# Sequence variants of a minibinder against an MPN domain-containing protein

The target was an MPN domain-containing protein from Chloroflexota.

Target sequence: MLKISKQVGDRLISHALEESPNECCGLLLGQAGNDYPEITEIREITNIVNSPTRYQMDPQEYVNAWQESERRSLDVIACYHSHTRGANRFSETDRRLALENGWIDFPFVLVVLHDKVNPKILAFNVDSSGKVEEITVELI

Starting binder, 72 residues: QSLEELLEQVEQLIDSLMEDLEEDEESDDDDDDEDEEERRRRRERRRERRMRRMERFRRGGYPQLLNLIRRQ

The two are predicted to dock like this:
């Protein structure tokens, strides 16, 4: 289970809508230490490919977010991106990129906008074997 | 911002994570003899948190950063 503050949940959806039809992306920060990971902050990162079907985080902004988390003793809990035209699920492309980038046993958060009136926030994990499991999201 | 500056930032981040681990191991705790066990437990908890942060960076943060840099 992944806990996301209501404020971050609202901002995830807003960021995805603002960038639509292009995909958005970024990092989610909070506390990983105890029972369930709890996300309390969002770091929006520029998608440098400006595409409705792909995303690539700006590497400078990515480093800045990690440095800020270390300086503030926050944990980087998850990365996120949006699907504006794609399926309502974690795609084969998403899985392959997770494995290539080594984002393994870390949550991915996906904002789905196939229906802009009813956006959804989903979460997934990819293990070292490439197995994908859905994580329950709780907005708090 | 140049590639050189970005790599220097990455090095600084790695050094910060490593320095926290070393500092925790070498921490001086000499004066309180009644709660030695509690001080030990606090040191262990701090060490575990730092190890978790480093492990998360090694697994996701650093490899993804390298791939982002290569694509520029």

Structures and binding effects alike were computed, not measured; however plausible they look, they remain predictions.

## 1. Gln64 to Met

The first variant carried a single mutation in the binder's second helix, Gln64 to Met, and it ranked better than the starting design. Gln64 had hydrogen-bonded to the target's Tyr62 and lain against Tyr62, Asn101 and Trp103, with a further backbone-to-backbone hydrogen bond to Asn101. Met64 gave up the hydrogen bonds but kept all three neighbours and added the target's Met57. A flexible, nonpolar side chain probably suits this largely hydrophobic, aromatic patch better than an amide. Met64 was carried forward.

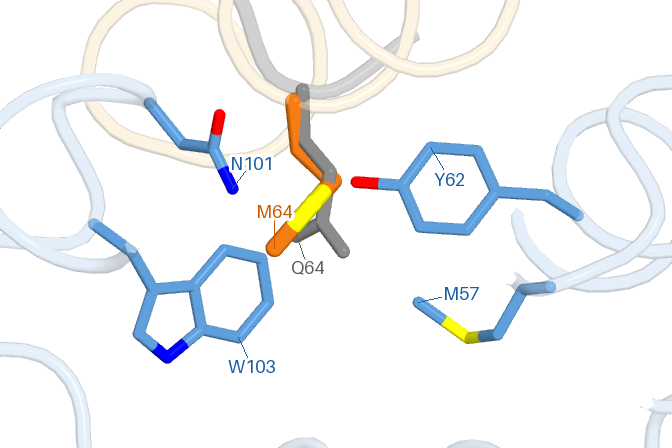
Close-up of Gln64 to Met, with the old side chain in gray, the new one in orange and the target's Met57, Tyr62, Asn101 and Trp103 in blue. Here and below, any dashes link polar atoms that lie close in one sampled model; some don't hold up in repeat predictions, and the text doesn't count them.

## 2. Leu17 to Met and Arg59 to Asn

This variant combined Leu17 to Met in the first helix with Arg59 to Asn in the second, and the pair was predicted to boost binding. Met17 kept the contact that Leu17 had made with the target's Glu70. Arg59 had formed a salt bridge with the target's Asp105 and a hydrogen bond to the backbone of Ile104, whereas Asn59 only grazed Gly102. The binder's Arg71 also lost its contact with the target's Gln56. On contacts alone a decline would have been expected, so the gain remains unexplained, and it cannot be assigned to either mutation. Both became part of the parent.

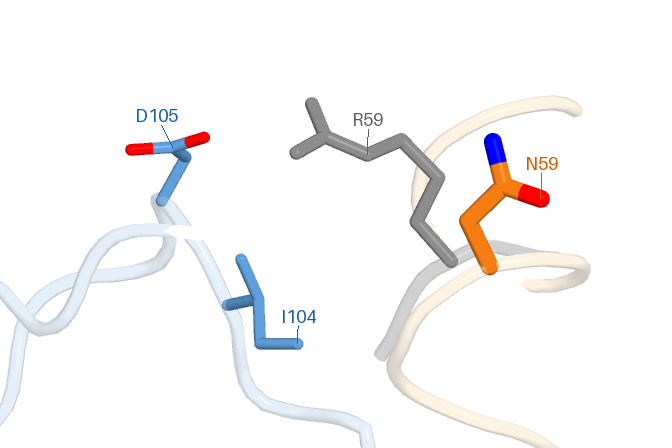
Close-up of Arg59 to Asn, with the target's Ile104 and Asp105.

## 3. Arg53 to Phe and Arg56 to Leu

Two arginines of the second helix were replaced together, Arg53 by Phe and Arg56 by Leu, and the modelled interface deteriorated severely: the binder could no longer be placed on the target with confidence. In the parent, Arg53 formed a salt bridge with the target's Glu70 and touched Ser73 and Asp75. Arg56 lay against Phe106 and hydrogen-bonded to the backbone of Val76 and Ile77. Neither replacement can offer a charge or a side-chain hydrogen bond, which may be why the prediction collapsed, though the two effects cannot be separated. The parent was unchanged.

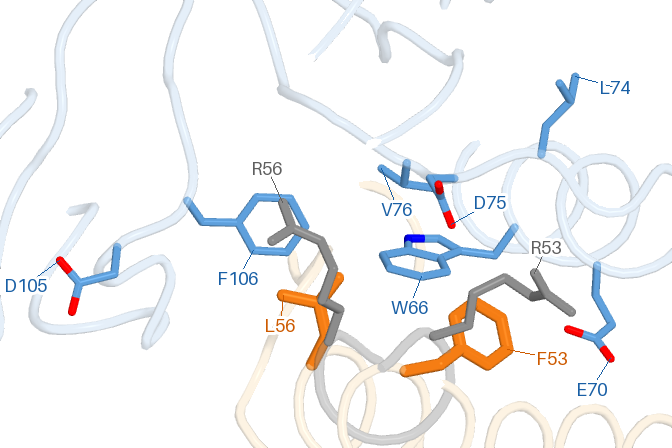
Close-up of Arg56 to Leu and Arg53 to Phe, laid onto the earlier design's pose, with the target's Trp66, Glu70, Leu74, Asp75, Val76, Asp105 and Phe106.

## 4. Gly60 to Val

Gly60, near the middle of the second helix's contact surface, was mutated to Val, and this variant came out ahead in the prediction. Glycine has no side chain, and it had made only marginal contact with the target around Tyr62, Asn101 to Trp103 and Phe106. Val60 settled against Phe106, while the binder's Arg56 gained a contact with Trp66 and Met64 lost one with Asn101. The likely benefit is added hydrophobic contact beside an aromatic residue. Val60 joined the parent.

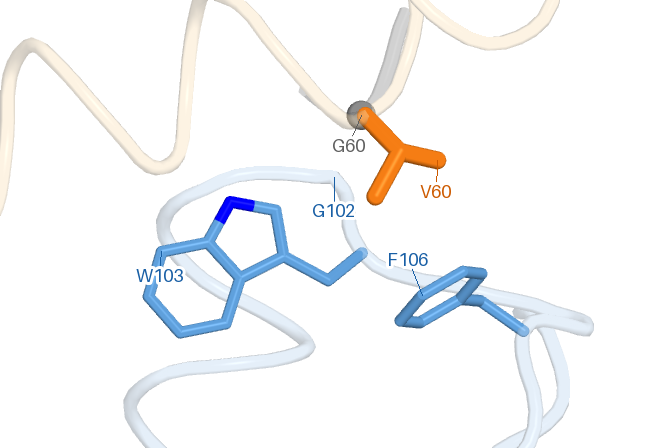
Close-up of Gly60 to Val, with the target's Gly102, Trp103 and Phe106.

## 5. Gln1 to Ser

Mutating Gln1 to Ser, at the binder's flexible N-terminus, left the predicted binding essentially unchanged. Neither residue held a steady contact with the target, which fits the flat result. The one difference appeared elsewhere, where the binder's Arg56 gained a hydrogen bond to the backbone of the target's Val76. The parent kept Gln1.

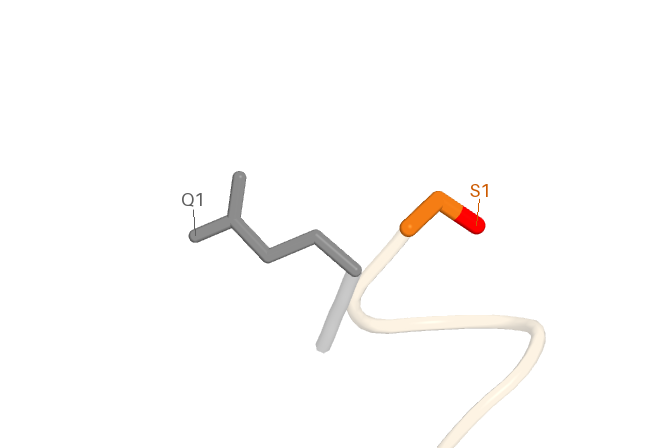
Close-up of Gln1 to Ser, with no target residue close enough to be drawn.

## 6. Arg39 to Lys and Val60 to Thr

Arg39 to Lys and Val60 to Thr, both in the second helix, were tested together, and the variant ranked level with the parent. Position 39 made no steady contact with the target before or after. Thr60 stayed against Phe106 and also reached Trp103. Elsewhere, Met64 regained Asn101 and Asn67 hydrogen-bonded to the backbone of Glu100, while Arg53 lost Asp75. Threonine is close to valine in size, which may explain why it was tolerated. Neither mutation was kept.

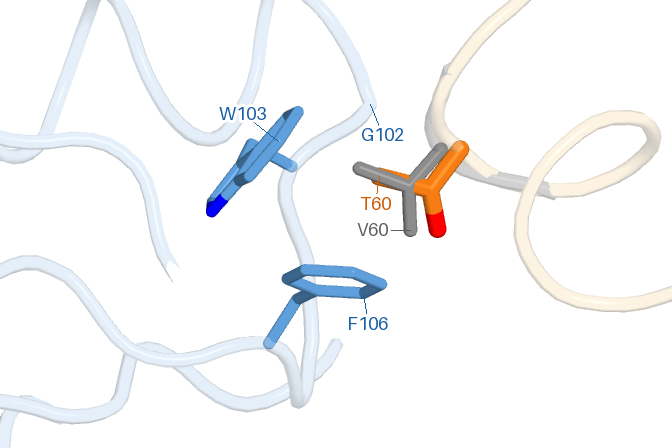
Close-up of Val60 to Thr, with the target's Gly102, Trp103 and Phe106.

## 7. Leu13 to Asn and Leu68 to Lys

Here one leucine in each helix became polar, Leu13 to Asn and Leu68 to Lys, and the variant was predicted to destabilize the complex strongly, with no trustworthy placement of the binder. Leu13 had rested on the target's Trp66, Gln67 and Glu70. Leu68 had covered Met57, Pro59 and Tyr62, while its backbone hydrogen-bonded to Gln56. Polar or charged side chains are probably poor substitutes at such nonpolar contacts, but the data do not show which change did the damage. Both leucines stayed.

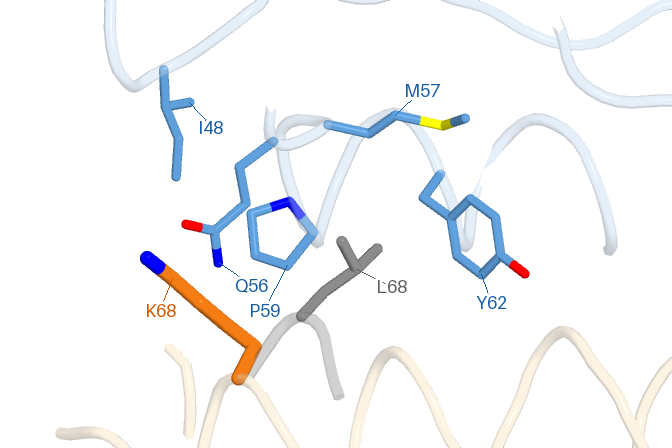
Close-up of Leu68 to Lys, with the target's Ile48, Gln56, Met57, Pro59 and Tyr62.

## 8. Arg53 to His and Arg71 to Gln

Arg53 to His and Arg71 to Gln, both in the second helix, together improved the modelled interface. Arg53 had paired with the target's Glu70 and touched Ser73 and Asp75. His53 instead lay against Trp66, Ser69 and Glu70, with hydrogen bonds to Ser69, Glu70 and the backbone of Leu74. Gln71 kept the earlier contact with Gln56, and the binder's Arg49 gained one with Ser73. Histidine is both aromatic and polar, a plausible match for this mixed site, although the gain belongs formally to the pair. Both mutations entered the parent.

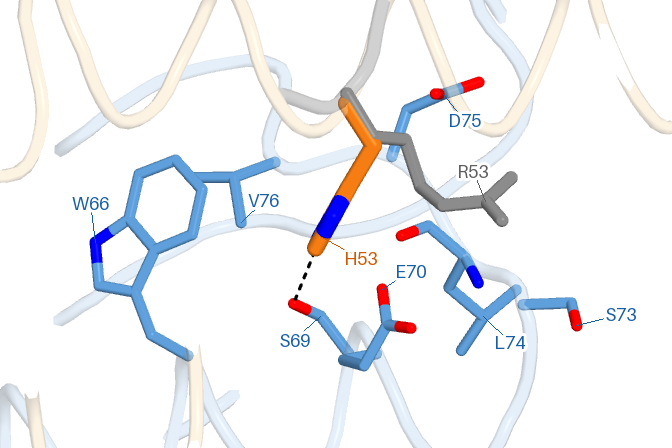
Close-up of Arg53 to His, with the target's Trp66, Ser69, Glu70, Ser73, Leu74, Asp75 and Val76.

## 9. Arg52 to Lys

Arg52 to Lys, again in the second helix, made no appreciable difference to the predicted binding. Arg52 had formed a salt bridge with the target's Asp75 and touched Ala32. Lys52 kept the positive charge but held no steady contact, and Arg49 lost its contact with Ser73. The contacts do not explain why these losses went unpenalized. Arg52 remained in the parent.

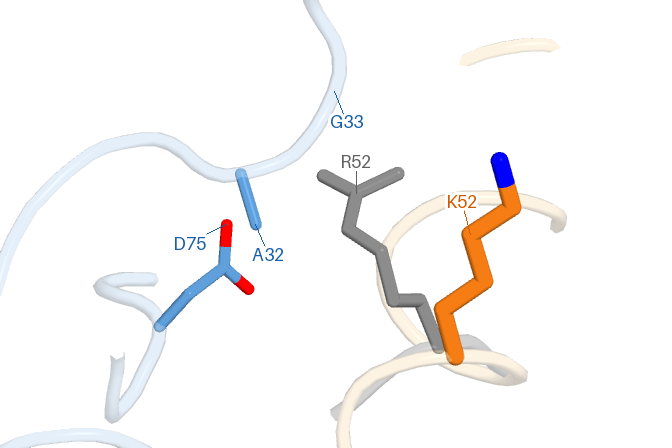
Close-up of Arg52 to Lys, with the target's Ala32, Gly33 and Asp75.

## 10. Arg56 to Trp

With Arg56 mutated to Trp, the variant ranked worse than the parent. Arg56 had touched the target's Trp66 and Phe106 while hydrogen-bonding to the backbone of Val76. Trp56 kept Phe106 and gained Ala32, but lost Trp66 and the hydrogen bond. That lost polar contact is a likely reason for the decline, despite the larger aromatic surface. Arg56 was retained.

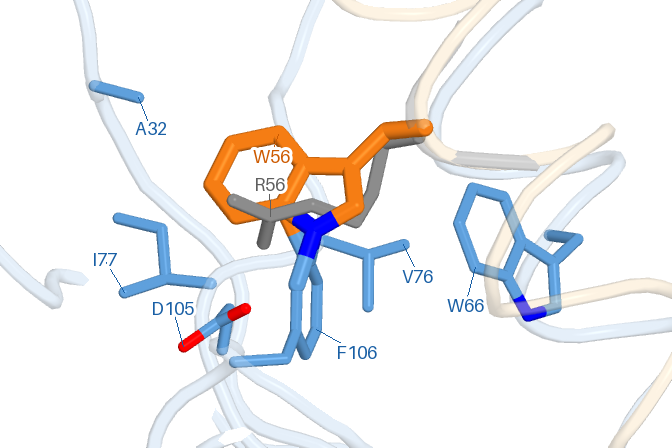
Close-up of Arg56 to Trp, with the target's Ala32, Trp66, Val76, Ile77, Asp105 and Phe106.

## 11. Gln9 to Ser and Arg56 to Leu

This variant paired Gln9 to Ser in the first helix with Arg56 to Leu in the second, and it was predicted to diminish binding. Gln9 had hydrogen-bonded to the target's Gln60, Asn64 and Gln67 and lain against Val63 and Gln67. The shorter Ser9 kept the bond to Gln60, and its backbone bonded to Gln67. Leu56 still touched Trp66 and Phe106 and added Val76, but lost the hydrogen bond to that residue's backbone. Lost polar contacts at both positions may have contributed, in unknown proportion. The parent stood.

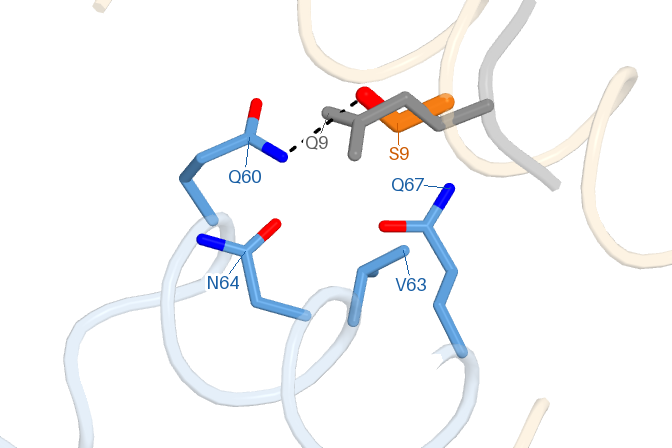
Close-up of Gln9 to Ser, with the target's Gln60, Val63, Asn64 and Gln67.

## 12. Asn59 to Pro and Gln72 to Ser

Asn59 to Pro, within the second helix, was combined with Gln72 to Ser at the C-terminus, and the variant came out far behind in the prediction, without a reliable pose. In the parent both residues were peripheral, Asn59 skirting the target's Gly102 and Gln72 lying near Ile48 and Gln56. Lost contacts therefore say little. Proline commonly disrupts helices, so a disturbed second helix is a reasonable suspicion, not a demonstrated cause. Neither mutation was adopted.

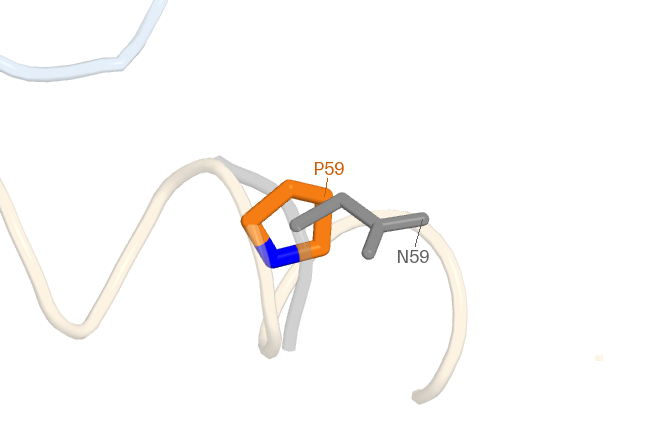
Close-up of Asn59 to Pro, with no target residue close enough to be drawn.

## 13. Met64 to Leu and Ile69 to Val

Met64 to Leu and Ile69 to Val, two conservative changes in the second helix, together made the modelled interface worse. Met64 had touched the target's Tyr62, Trp103 and Phe106. Leu64 kept the first two and gained Met57, but lost Phe106. Position 69 stayed at the margin, near Pro59, with either residue. Such small differences do not clearly account for the decline, and the two mutations were not separated. Met64 and Ile69 were kept.

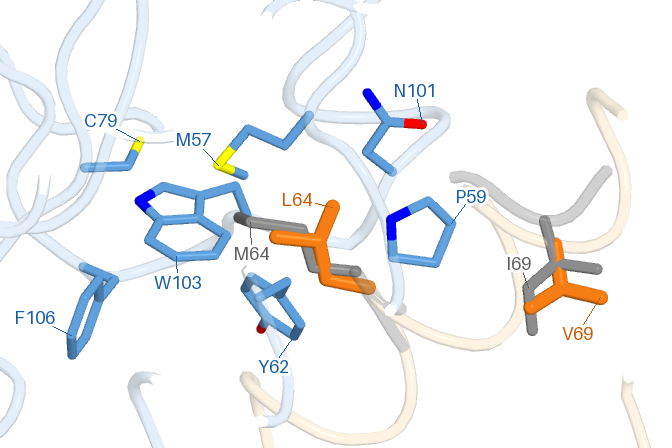
Close-up of Met64 to Leu and Ile69 to Val, with the target's Met57, Pro59, Tyr62, Cys79, Asn101, Trp103 and Phe106.

## 14. Arg56 to Phe

Arg56 to Phe, tested alone, was predicted to destabilize the complex markedly. Phe56 still lay against the target's Phe106, but the contact with Trp66 and the hydrogen bond to the backbone of Val76 were gone, and the binder's Asn67 lost Trp103. As with Trp56, aromatic contact with Phe106 apparently did not make up for the missing polar interaction. Arg56 stayed in place.

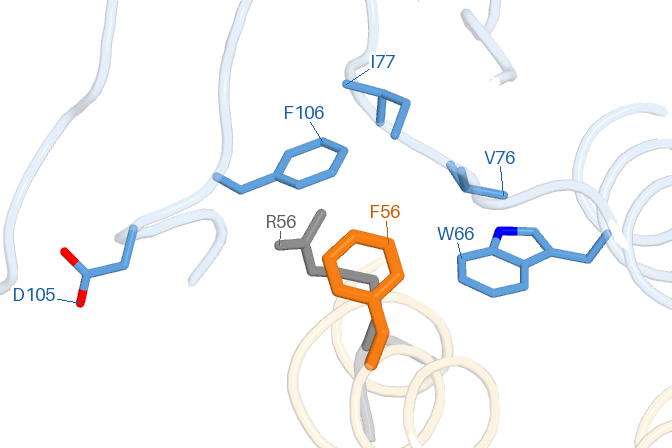
Close-up of Arg56 to Phe, with the target's Trp66, Val76, Ile77, Asp105 and Phe106.

## 15. Gln1 to Ser, Asp20 to Asn, Leu65 to Phe and Leu68 to Ile

Four mutations were made at once, Gln1 to Ser, Asp20 to Asn, Leu65 to Phe and Leu68 to Ile, and the resulting variant ranked better. Ser1 hydrogen-bonded to the target's Gln60. Asp20 had placed a negative charge close to Glu70, whereas the neutral Asn20 hydrogen-bonded to it. Phe65 kept Tyr62 and Val63 but lost Pro59, and Ile68 preserved every contact of Leu68. Gln9 lost its contact with Val63 and its hydrogen bonds to Asn64 and Gln67. Relief of the charge repulsion is one plausible contributor, but no single mutation can be credited. All four were carried forward.

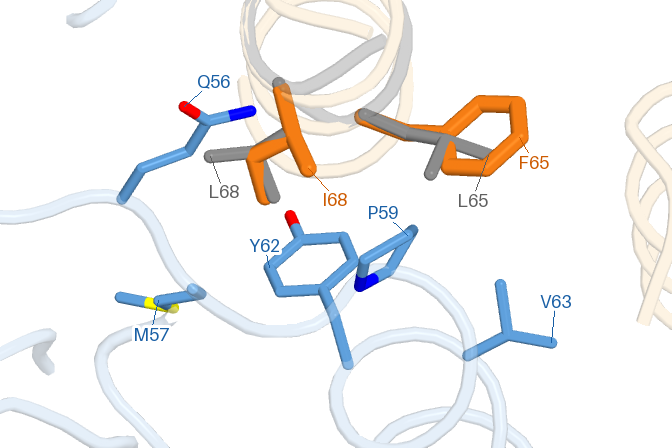
Close-up of Leu68 to Ile and Leu65 to Phe, with the target's Gln56, Met57, Pro59, Tyr62 and Val63.

## 16. His53 to Phe and Pro63 to Leu

His53 to Phe and Pro63 to Leu, both in the second helix, were introduced together, and the modelled interface deteriorated drastically, leaving no dependable pose. His53 had supplied hydrogen bonds to the target's Ser69, Glu70 and the backbone of Leu74, along with contact to Trp66. Phenylalanine retains the aromatic ring but cannot form those side-chain hydrogen bonds, a probable handicap. Pro63 had sat only at the edge of Asn101 and Trp103, and its share in the failure is unknown. The parent was left as it was.

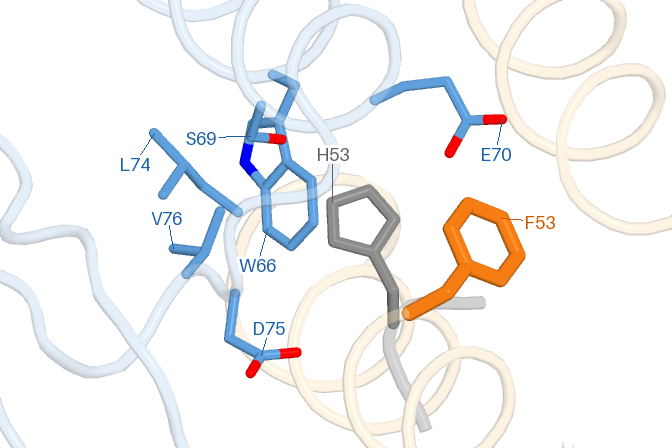
Close-up of His53 to Phe, laid onto the earlier design's pose, with the target's Trp66, Ser69, Glu70, Leu74, Asp75 and Val76.

## Final design

The best design overall was the parent established by the variant with Ser1, Asn20, Phe65 and Ile68. It also carried Met17, His53, Asn59, Val60, Met64 and Gln71, and it ranked far better than the starting design.

Final binder: SSLEELLEQVEQLIDSMMENLEEDEESDDDDDDEDEEERRRRRERRRERRMRHMERFRNVGYPMFLNIIRQQ

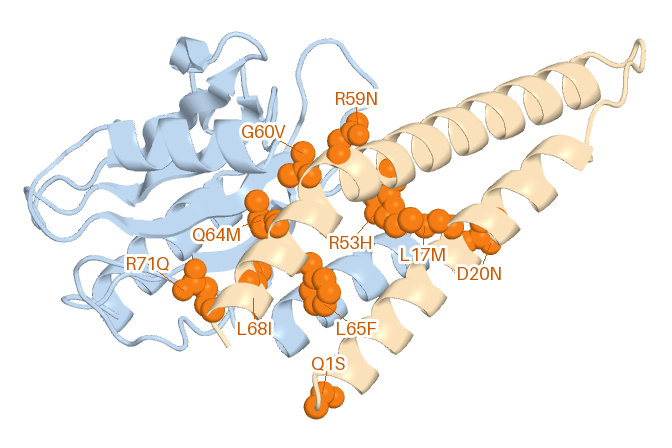
The whole final complex, with the target in pale blue, the binder in pale orange and the side chains that differ from the start as orange spheres.

## What this target wants from a binder

The predictions favor a second helix that mixes nonpolar and polar side chains in a definite pattern. Around the target's Tyr62, Trp103 and Phe106, they favor Met at binder position 64 and a small branched side chain at position 60, where Val improved on Gly and Thr appeared equivalent. Near Met57, Pro59 and Tyr62, position 68 accommodated Leu or Ile. Lys there, and Asn at position 13 beside Trp66, appeared only in a joint failure, so avoiding polar residues at these two sites is sensible but not proven for each.

Position 56 gave the clearest lesson. Arg reaches the backbone of Val76 while touching Trp66 and Phe106, and both Trp and Phe did worse when tested alone; Leu appeared only in losing combinations. Position 53 likewise favors a side chain able to hydrogen-bond or pair with Glu70. His and Arg both served, with His in the better design, while Phe failed twice, each time with a companion mutation.

Close to Glu70, a neutral Asn at position 20 looks preferable to Asp, though it was tested only within a group. Proline at position 59 is best avoided, with the caveat that it too had a companion. Positions 1 and 52 tolerated the single substitutions tried, which leaves them freer for other design needs.